# Minibinder replacements against a MAATS domain transcription regulator

The target is the transcription regulator MAATS C-terminal domain-containing protein from Pseudomonadota.

Target sequence: MMRRAIDPLEAISEADYSTSTQPLEELRTRILTTIERIDSDPRYIRVFAIAMHKSEYVDEMVPLVDQCLECCDRHLLRQEQAIAVARKLGHVPAKVDPHRAALSLSAMIDGLIASWCLQPEVYSLDLAGNMIDCFFYGMKNGACA

Starting binder: MRFVFFASAFAASYMEEKTKNDPKGMRYYRNYVRALKEGDTSEAMEYAFELLEYVEELERRQS

Folding the sequences together gives this model.
Amino acid sequence: MMRRAIDPLEAISEADYSTSTQPLEELRTRILTTIERIDSDPRYIRVFAIAMHKSEYVDEMVPLVDQCLECCDRHLLRQEQAIAVARKLGHVPAKVDPHRAALSLSAMIDGLIASWCLQPEVYSLDLAGNMIDCFFYGMKNGACA
Amino acid sequence: MRFVFFASAFAASYMEEKTKNDPKGMRYYRNYVRALKEGDTSEAMEYAFELLEYVEELERRQS
Repeated sequence: MMRRAIDPLEAISEADYSTSTQPLEELRTRILTTIERIDSDPRYIRVFAIAMHKSEYVDEMVPLVDQCLECCDRHLLRQEQAIAVARKLGHVPAKVDPHRAALSLSAMIDGLIASWCLQPEVYSLDLAGNMIDCFFYGMKNGACA
Repeated sequence: MRFVFFASAFAASYMEEKTKNDPKGMRYYRNYVRALKEGDTSEAMEYAFELLEYVEELERRQS
């Protein structure tokens, strides 16, 4: 079977940080690679625009909610794992709660993508790196306890 | 990545309605749902893109 080039969305959802020695750096890279794919492939914003403009079709989406939640949970658990490994390695303080941190990071990145879809002339996806760096600095200094 | 999954599902549901009586469009939608259920999110997005292109082609034929 001929395999396509590794898709960043697949890579981030299948990441295993359990033996990583640089889990935060690896997590950052995976998030940014995914963001770059979304930014460079115009099909993403076209699909997202349908969702943003056609919100009255939420009832038709109901059968997919559980599947979306499962996909979301899997991605969240991978981010949580990366942060938990970072804590175990001493890269962030012991008081950091990996679950709360993963939720916060996910919300921040989701907010950037949503804002970009609504106002691409104002919110550039290349902000993601600085946003992640600000977040990681906070964790390394004890935020997200 | 919650936004990505939910936005694509909203879009796919909208596009499914546009292809309700079109076997090819419905195959793309069913494959999207299957891939999503199996947790193959990259494959699911590709089917969402195929469905988008197909719906846009149908709309061009109707104009």

All structures and binding changes here are computed predictions, not lab measurements.

## Step 1: leucine in place of Ser13, methionine in place of Tyr14, glutamate in place of Met15

In binder helix 1, Ser13 touches target Glu60 and Met61, Tyr14 covers target Ile50, Lys54 and Tyr57, and Met15 shares Ile50. The variant comes out behind in the prediction, so the starting binder remains the current lead. Leu13 adds target Leu64, but Met14 and Glu15 reach only Ile50. Losing the broad tyrosine ring may be the cost.

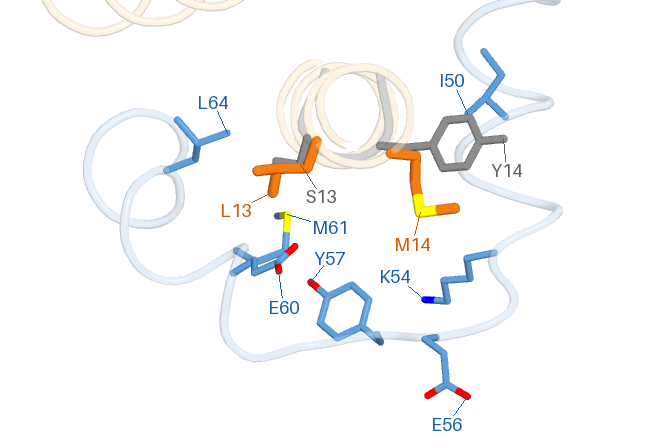
Methionine in place of Tyr14 and leucine in place of Ser13 (old side chains gray, new orange), near target Ile50, Lys54 and Met61 (blue). Only one of the repeated predictions is pictured each time, with dashes for its possible hydrogen bonds; only those that persist from model to model count as bonds in the text.

## Step 2: alanine in place of Glu46, valine in place of Phe49

In binder helix 3, Glu46 forms a salt bridge with target Arg43, and Phe49 lies against target Arg43, Tyr44 and Val47. These replacements are predicted to destabilize the complex. Ala46 has no stable contact and Val49 misses Val47; either loss could matter.

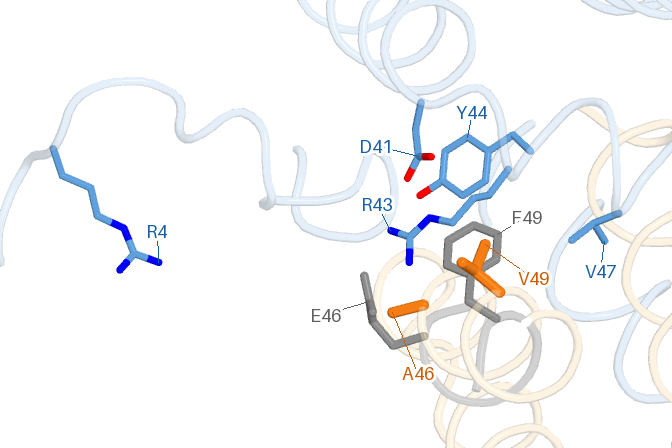
Valine in place of Phe49 and alanine in place of Glu46, near target Arg43, Tyr44 and Val47.

## Step 3: serine in place of Ala7, alanine in place of Val33, glycine in place of Ser42

These positions, one per binder helix, touch the target at Phe48, at Leu64, and at Asp7 and Glu10, respectively. The variant comes out ahead in the prediction and becomes the current lead. Ser7 stays against Phe48, while Ala33 and Gly42 only graze their partners. The contacts do not explain the gain.

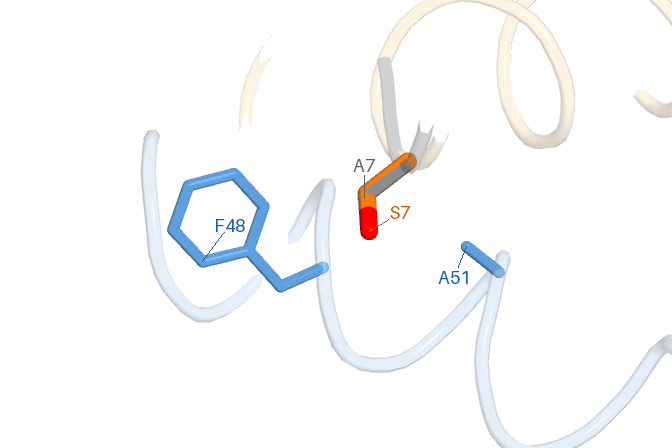
Serine in place of Ala7, near target Phe48 and Ala51.

## Step 4: leucine in place of Phe5, lysine in place of Phe10

In binder helix 1, Phe5 touches target Cys71 and Cys72, and Phe10 meets target Ala51, Val58 and Met61. The pair is predicted to stabilize the complex and joins the current lead. Leu5 keeps both cysteines. Lys10 loses Met61 but adds target Tyr57, Val62 and a salt bridge to Asp59. Lysine plausibly suits this loop by packing its carbon chain while pairing its charge, though Leu5 may also contribute.

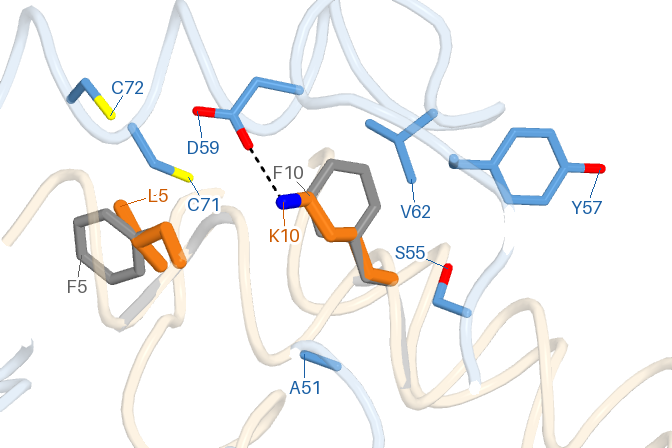
Lysine in place of Phe10 and leucine in place of Phe5, near target Asp59, Cys71 and Cys72.

## Step 5: alanine in place of Ser7, proline in place of Tyr29

Binder Ser7 rests on target Phe48, while Tyr29 in helix 2 skims target Pro63 and Leu64. By the model, this variant is far less likely to bind. Ala7 keeps Phe48, Pro29 has no stable contact, and binder Lys10 loses its salt bridge. Proline, which lacks a backbone NH, may disturb the helix.

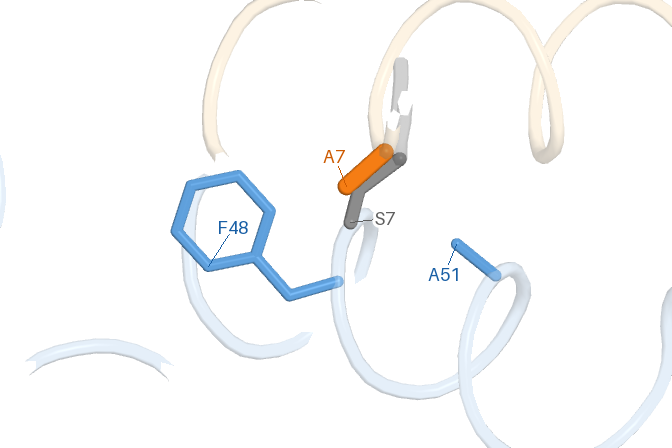
Alanine in place of Ser7, near target Phe48 and Ala51.

## Step 6: isoleucine in place of Phe6, aspartate in place of Glu46

Phe6 in binder helix 1 nestles among target Asp59, Val62, Val65, Cys68, Leu69 and Cys72; binder Glu46 pairs with target Arg43. The prediction is about level, and the current lead stays. Ile6 makes only glancing contacts and Asp46 loses the salt bridge, suggesting that neither the ring nor that bridge is essential.

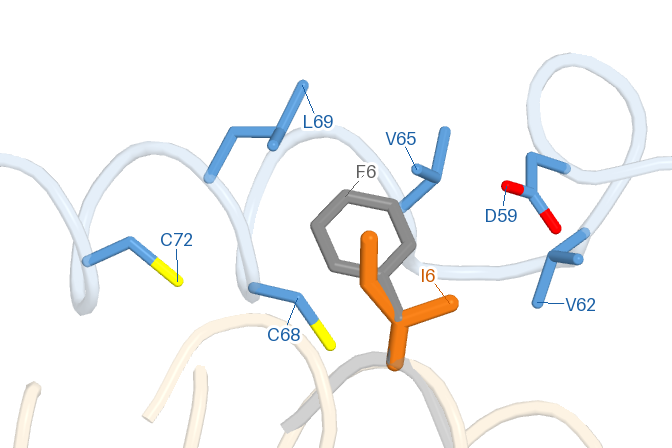
Isoleucine in place of Phe6, near target Asp59, Cys68 and Leu69.

## Step 7: glutamate in place of Arg2, methionine in place of Phe6

Arg2 opens binder helix 1, touching target Cys72 and hydrogen bonding through its backbone to target Asp110. Binder Phe6 lies between the target's Asp59 loop and Cys68 helix. The variant roughly ties in the prediction and is not kept. Glu2 preserves both contacts, and Met6 touches target Val65, Cys68 and Leu69. The charge reversal is probably tolerated because the hydrogen bond uses the backbone.

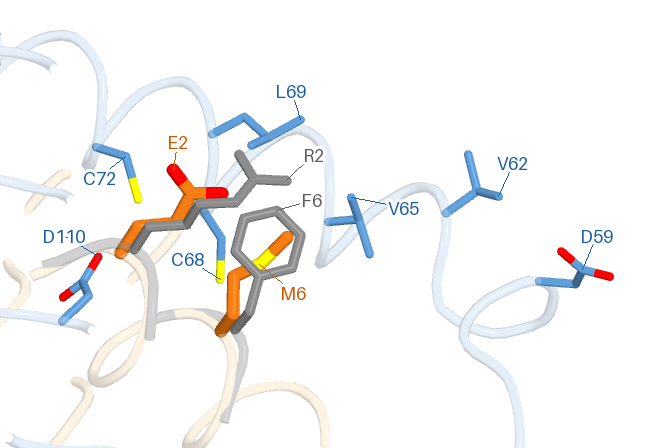
Methionine in place of Phe6 and glutamate in place of Arg2, near target Leu69, Cys72 and Asp110.

## Step 8: alanine in place of Gly39, arginine in place of Phe49

Gly39, in a binder loop, brushes target Ser13, Cys71 and Arg74; binder Phe49 covers target Arg43, Tyr44 and Val47. The result falls far behind in the prediction. Ala39 settles against Arg74, while Arg49 keeps only Arg43. Repulsion between the arginines and lost hydrophobic packing are likely causes.

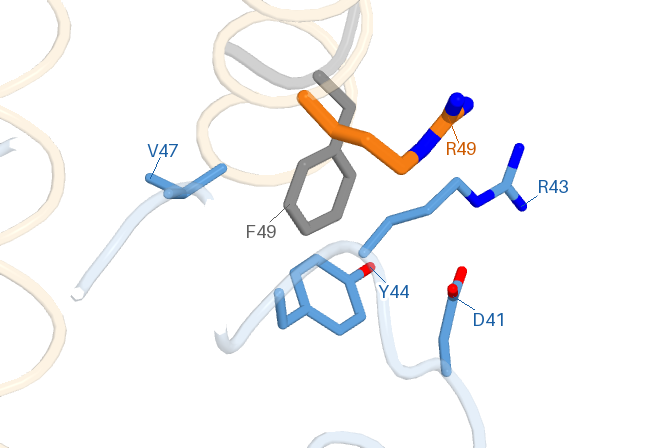
Arginine in place of Phe49, near target Arg43, Tyr44 and Val47.

## Step 9: asparagine in place of Lys10, isoleucine in place of Tyr29

Binder Lys10 lies along the target's Asp59 loop, and binder Tyr29 grazes target Pro63 and Leu64. Binding is much less likely, by the model. Asn10 touches target Ala51 and hydrogen bonds to Tyr57, while Ile29 skims target Met61. The shorter, neutral asparagine cannot form the salt bridge, which probably contributes.

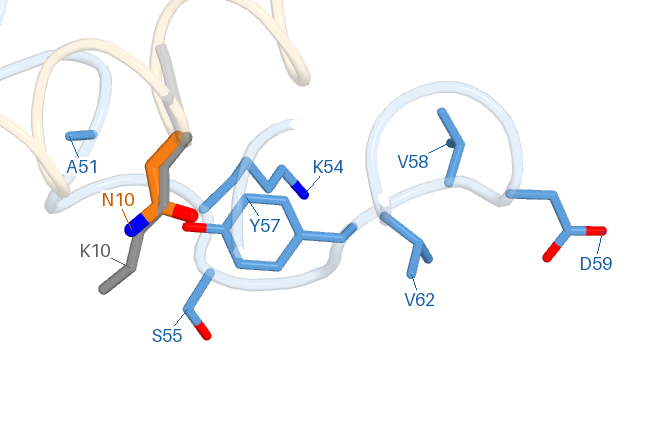
Asparagine in place of Lys10, near target Ala51, Tyr57 and Asp59.

## Step 10: asparagine in place of Leu36, isoleucine in place of Met45, aspartate in place of Glu56

Leu36 in binder helix 2 touches target Leu64, Gln67 and Cys71. In helix 3, Met45 meets target Leu9 and Tyr44, and Glu56 pairs with target Arg46. The set is predicted to destabilize the complex greatly. Ile45 and Asp56 keep their partners, but Asn36 only hydrogen bonds to the Leu64 backbone, pointing to lost leucine packing as a possible cause.

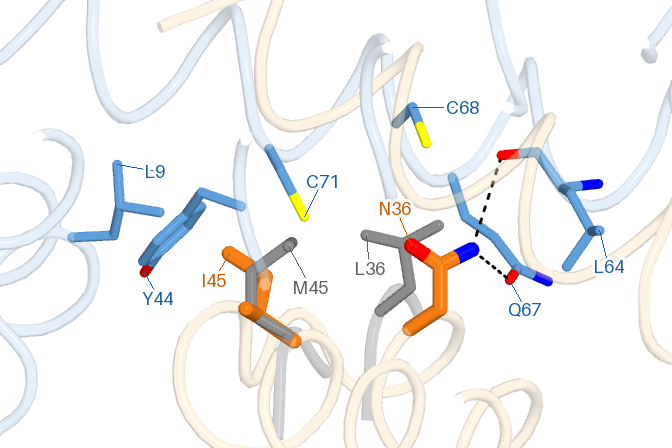
Asparagine in place of Leu36 and isoleucine in place of Met45, near target Leu9, Tyr44 and Leu64.

## Step 11: tyrosine in place of Met1, valine in place of Phe3

At the binder's N-terminus, Met1 touches target Leu9 and His75, and Phe3 sits among target Phe48, Asp110, Ile113, Ala114 and Cys117. The prediction puts this variant behind. Both backbone bonds to Asp110 persist and Tyr1 meets target Leu9, Ile12 and Thr34, but Val3 reaches only Asp110 and Ile113. Valine seems too small for this pocket.

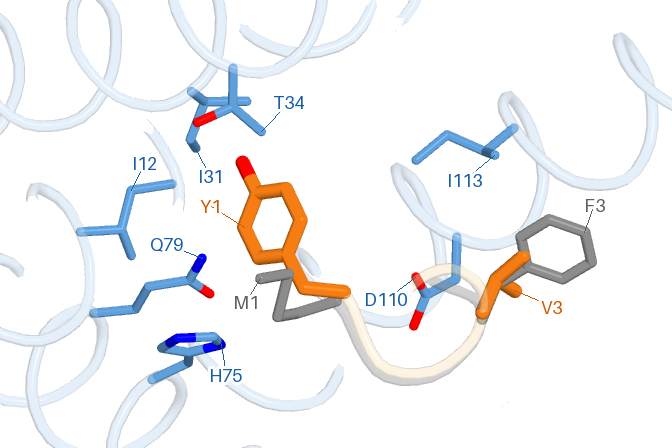
Tyrosine in place of Met1 and valine in place of Phe3, near target Ile12, Asp110 and Ile113.

## Step 12: phenylalanine in place of Leu5, methionine in place of Ala33

Binder Leu5 touches target Cys71 and Cys72, and binder Ala33 touches target Leu64. The variant is less likely to bind, by the model. Both new residues keep those partners, and Phe5 adds target Leu9. Binder Phe6 loses several contacts, so the added bulk may shift the fit.

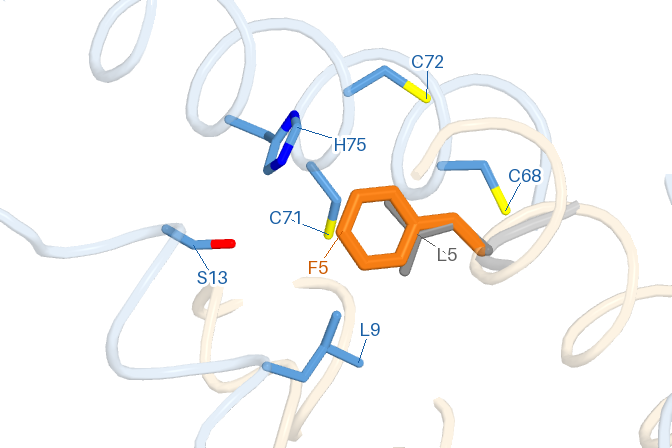
Phenylalanine in place of Leu5, near target Leu9, Cys71 and Cys72.

## Step 13: arginine in place of Ala9, leucine in place of Ala11, glutamate in place of Leu52

In binder helix 1, Ala9 faces target Val62, and Ala11 faces target Val47 and Ile50. Leu52 in helix 3 touches target Arg46. This combination comes out far behind in the prediction. The model cannot place the binder reliably, so the new contacts are unknown. Crowding at the alanine sites is one possibility.

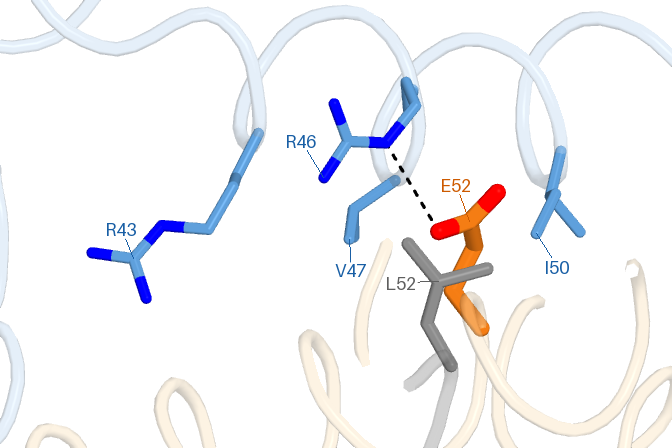
Glutamate in place of Leu52, near target Arg43, Arg46 and Val47.

## Step 14: glutamate in place of Tyr14, isoleucine in place of Phe49

Binder Tyr14 covers target Ile50 and Lys54; binder Phe49 covers target Arg43, Tyr44 and Val47. Strong destabilization is predicted. Glu14 keeps both partners, but Ile49 misses Val47 and binder Lys10 loses its salt bridge. The rings may supply packing that smaller side chains cannot.

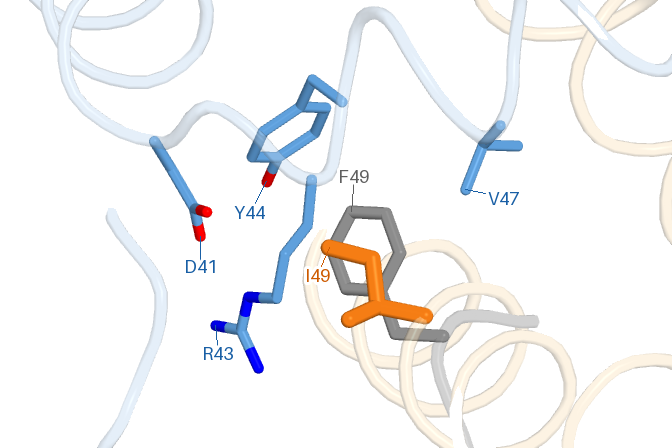
Isoleucine in place of Phe49, near target Arg43, Tyr44 and Val47.

## Step 15: glutamate in place of Phe3, aspartate in place of Glu53

Binder Phe3 fills the pocket by target Ile113, and Glu53 in binder helix 3 pairs with target Arg43. By the model, binding becomes less likely. Glu3 loses target Phe48 and Cys117, while Asp53 switches to target Arg46. A carboxylate probably fits poorly in a largely nonpolar pocket beside target Asp110.

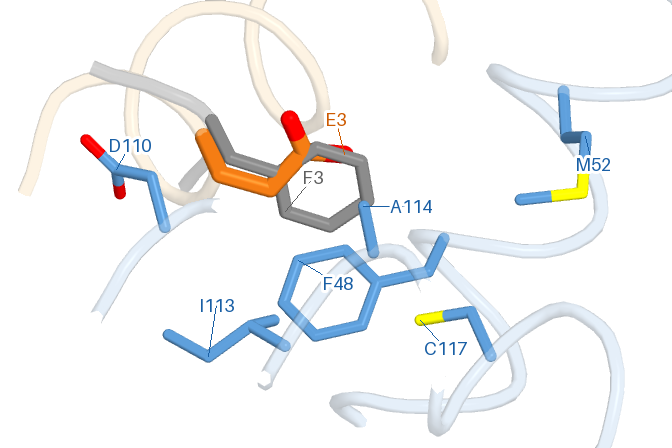
Glutamate in place of Phe3, near target Phe48, Asp110 and Cys117.

## Step 16: isoleucine in place of Arg2, methionine in place of Tyr29, asparagine in place of Lys37

Binder Arg2 contacts target Cys72 and Asp110. In binder helix 2, Tyr29 brushes target Pro63 and Leu64, and Lys37 touches target Gln67. The variant trails the current lead in the prediction. Those contacts largely persist, and Asn37 adds a hydrogen bond to Gln67. Binder Phe6 loses some partners, but the cause of the decline is unclear.

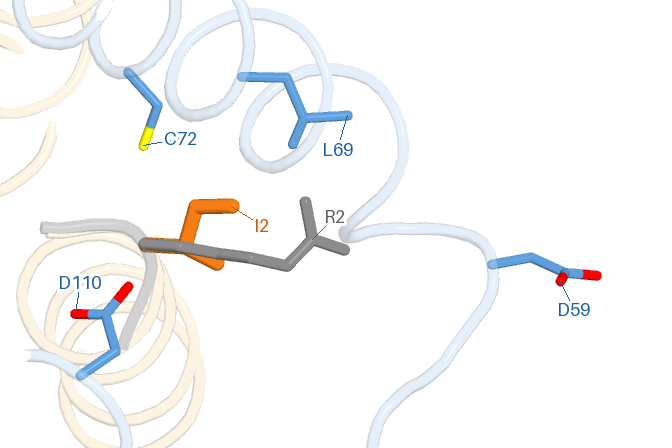
Isoleucine in place of Arg2, near target Cys72 and Asp110.

## The design with Leu5, Ser7, Lys10, Ala33 and Gly42

The best design carries the replacements from steps 3 and 4. It comes out far ahead of the start in the prediction, with a confidently modelled interface.

Final sequence: MRFVLFSSAKAASYMEEKTKNDPKGMRYYRNYARALKEGDTGEAMEYAFELLEYVEELERRQS

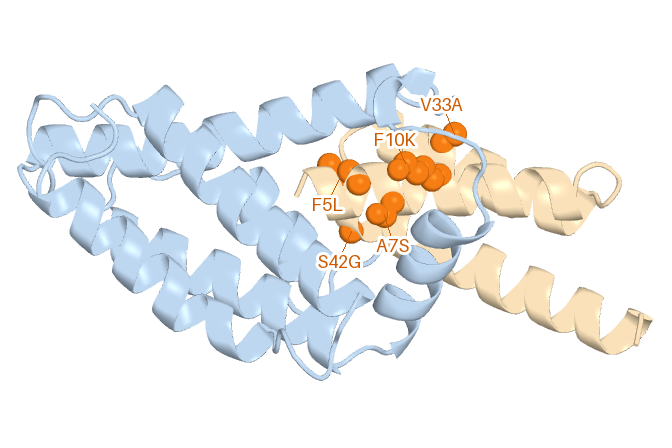
The final complex, with the target pale blue, the binder pale orange and changed side chains as orange spheres.

Because replacements come in groups, preferences at single positions are inferences. In binder helix 1, the predictions favor a large nonpolar residue like Phe3 by target Ile113, a long positive one like Lys10 by target Asp59, and an aromatic like Tyr14 over target Ile50. The binder's first three residues hold target Asp110 through their backbone, and positions 2 and 6 tolerate some variation.

In the other binder helices, the predictions favor hydrophobic Leu36 against target Leu64 and Cys71, and aromatic Phe49 reaching target Val47, with nearby glutamates facing target Arg43 and Arg46. They disfavor designs with smaller or charged residues at binder positions 3 and 49, a polar residue at 36, added bulk at 9, 11 and 33, or proline at 29.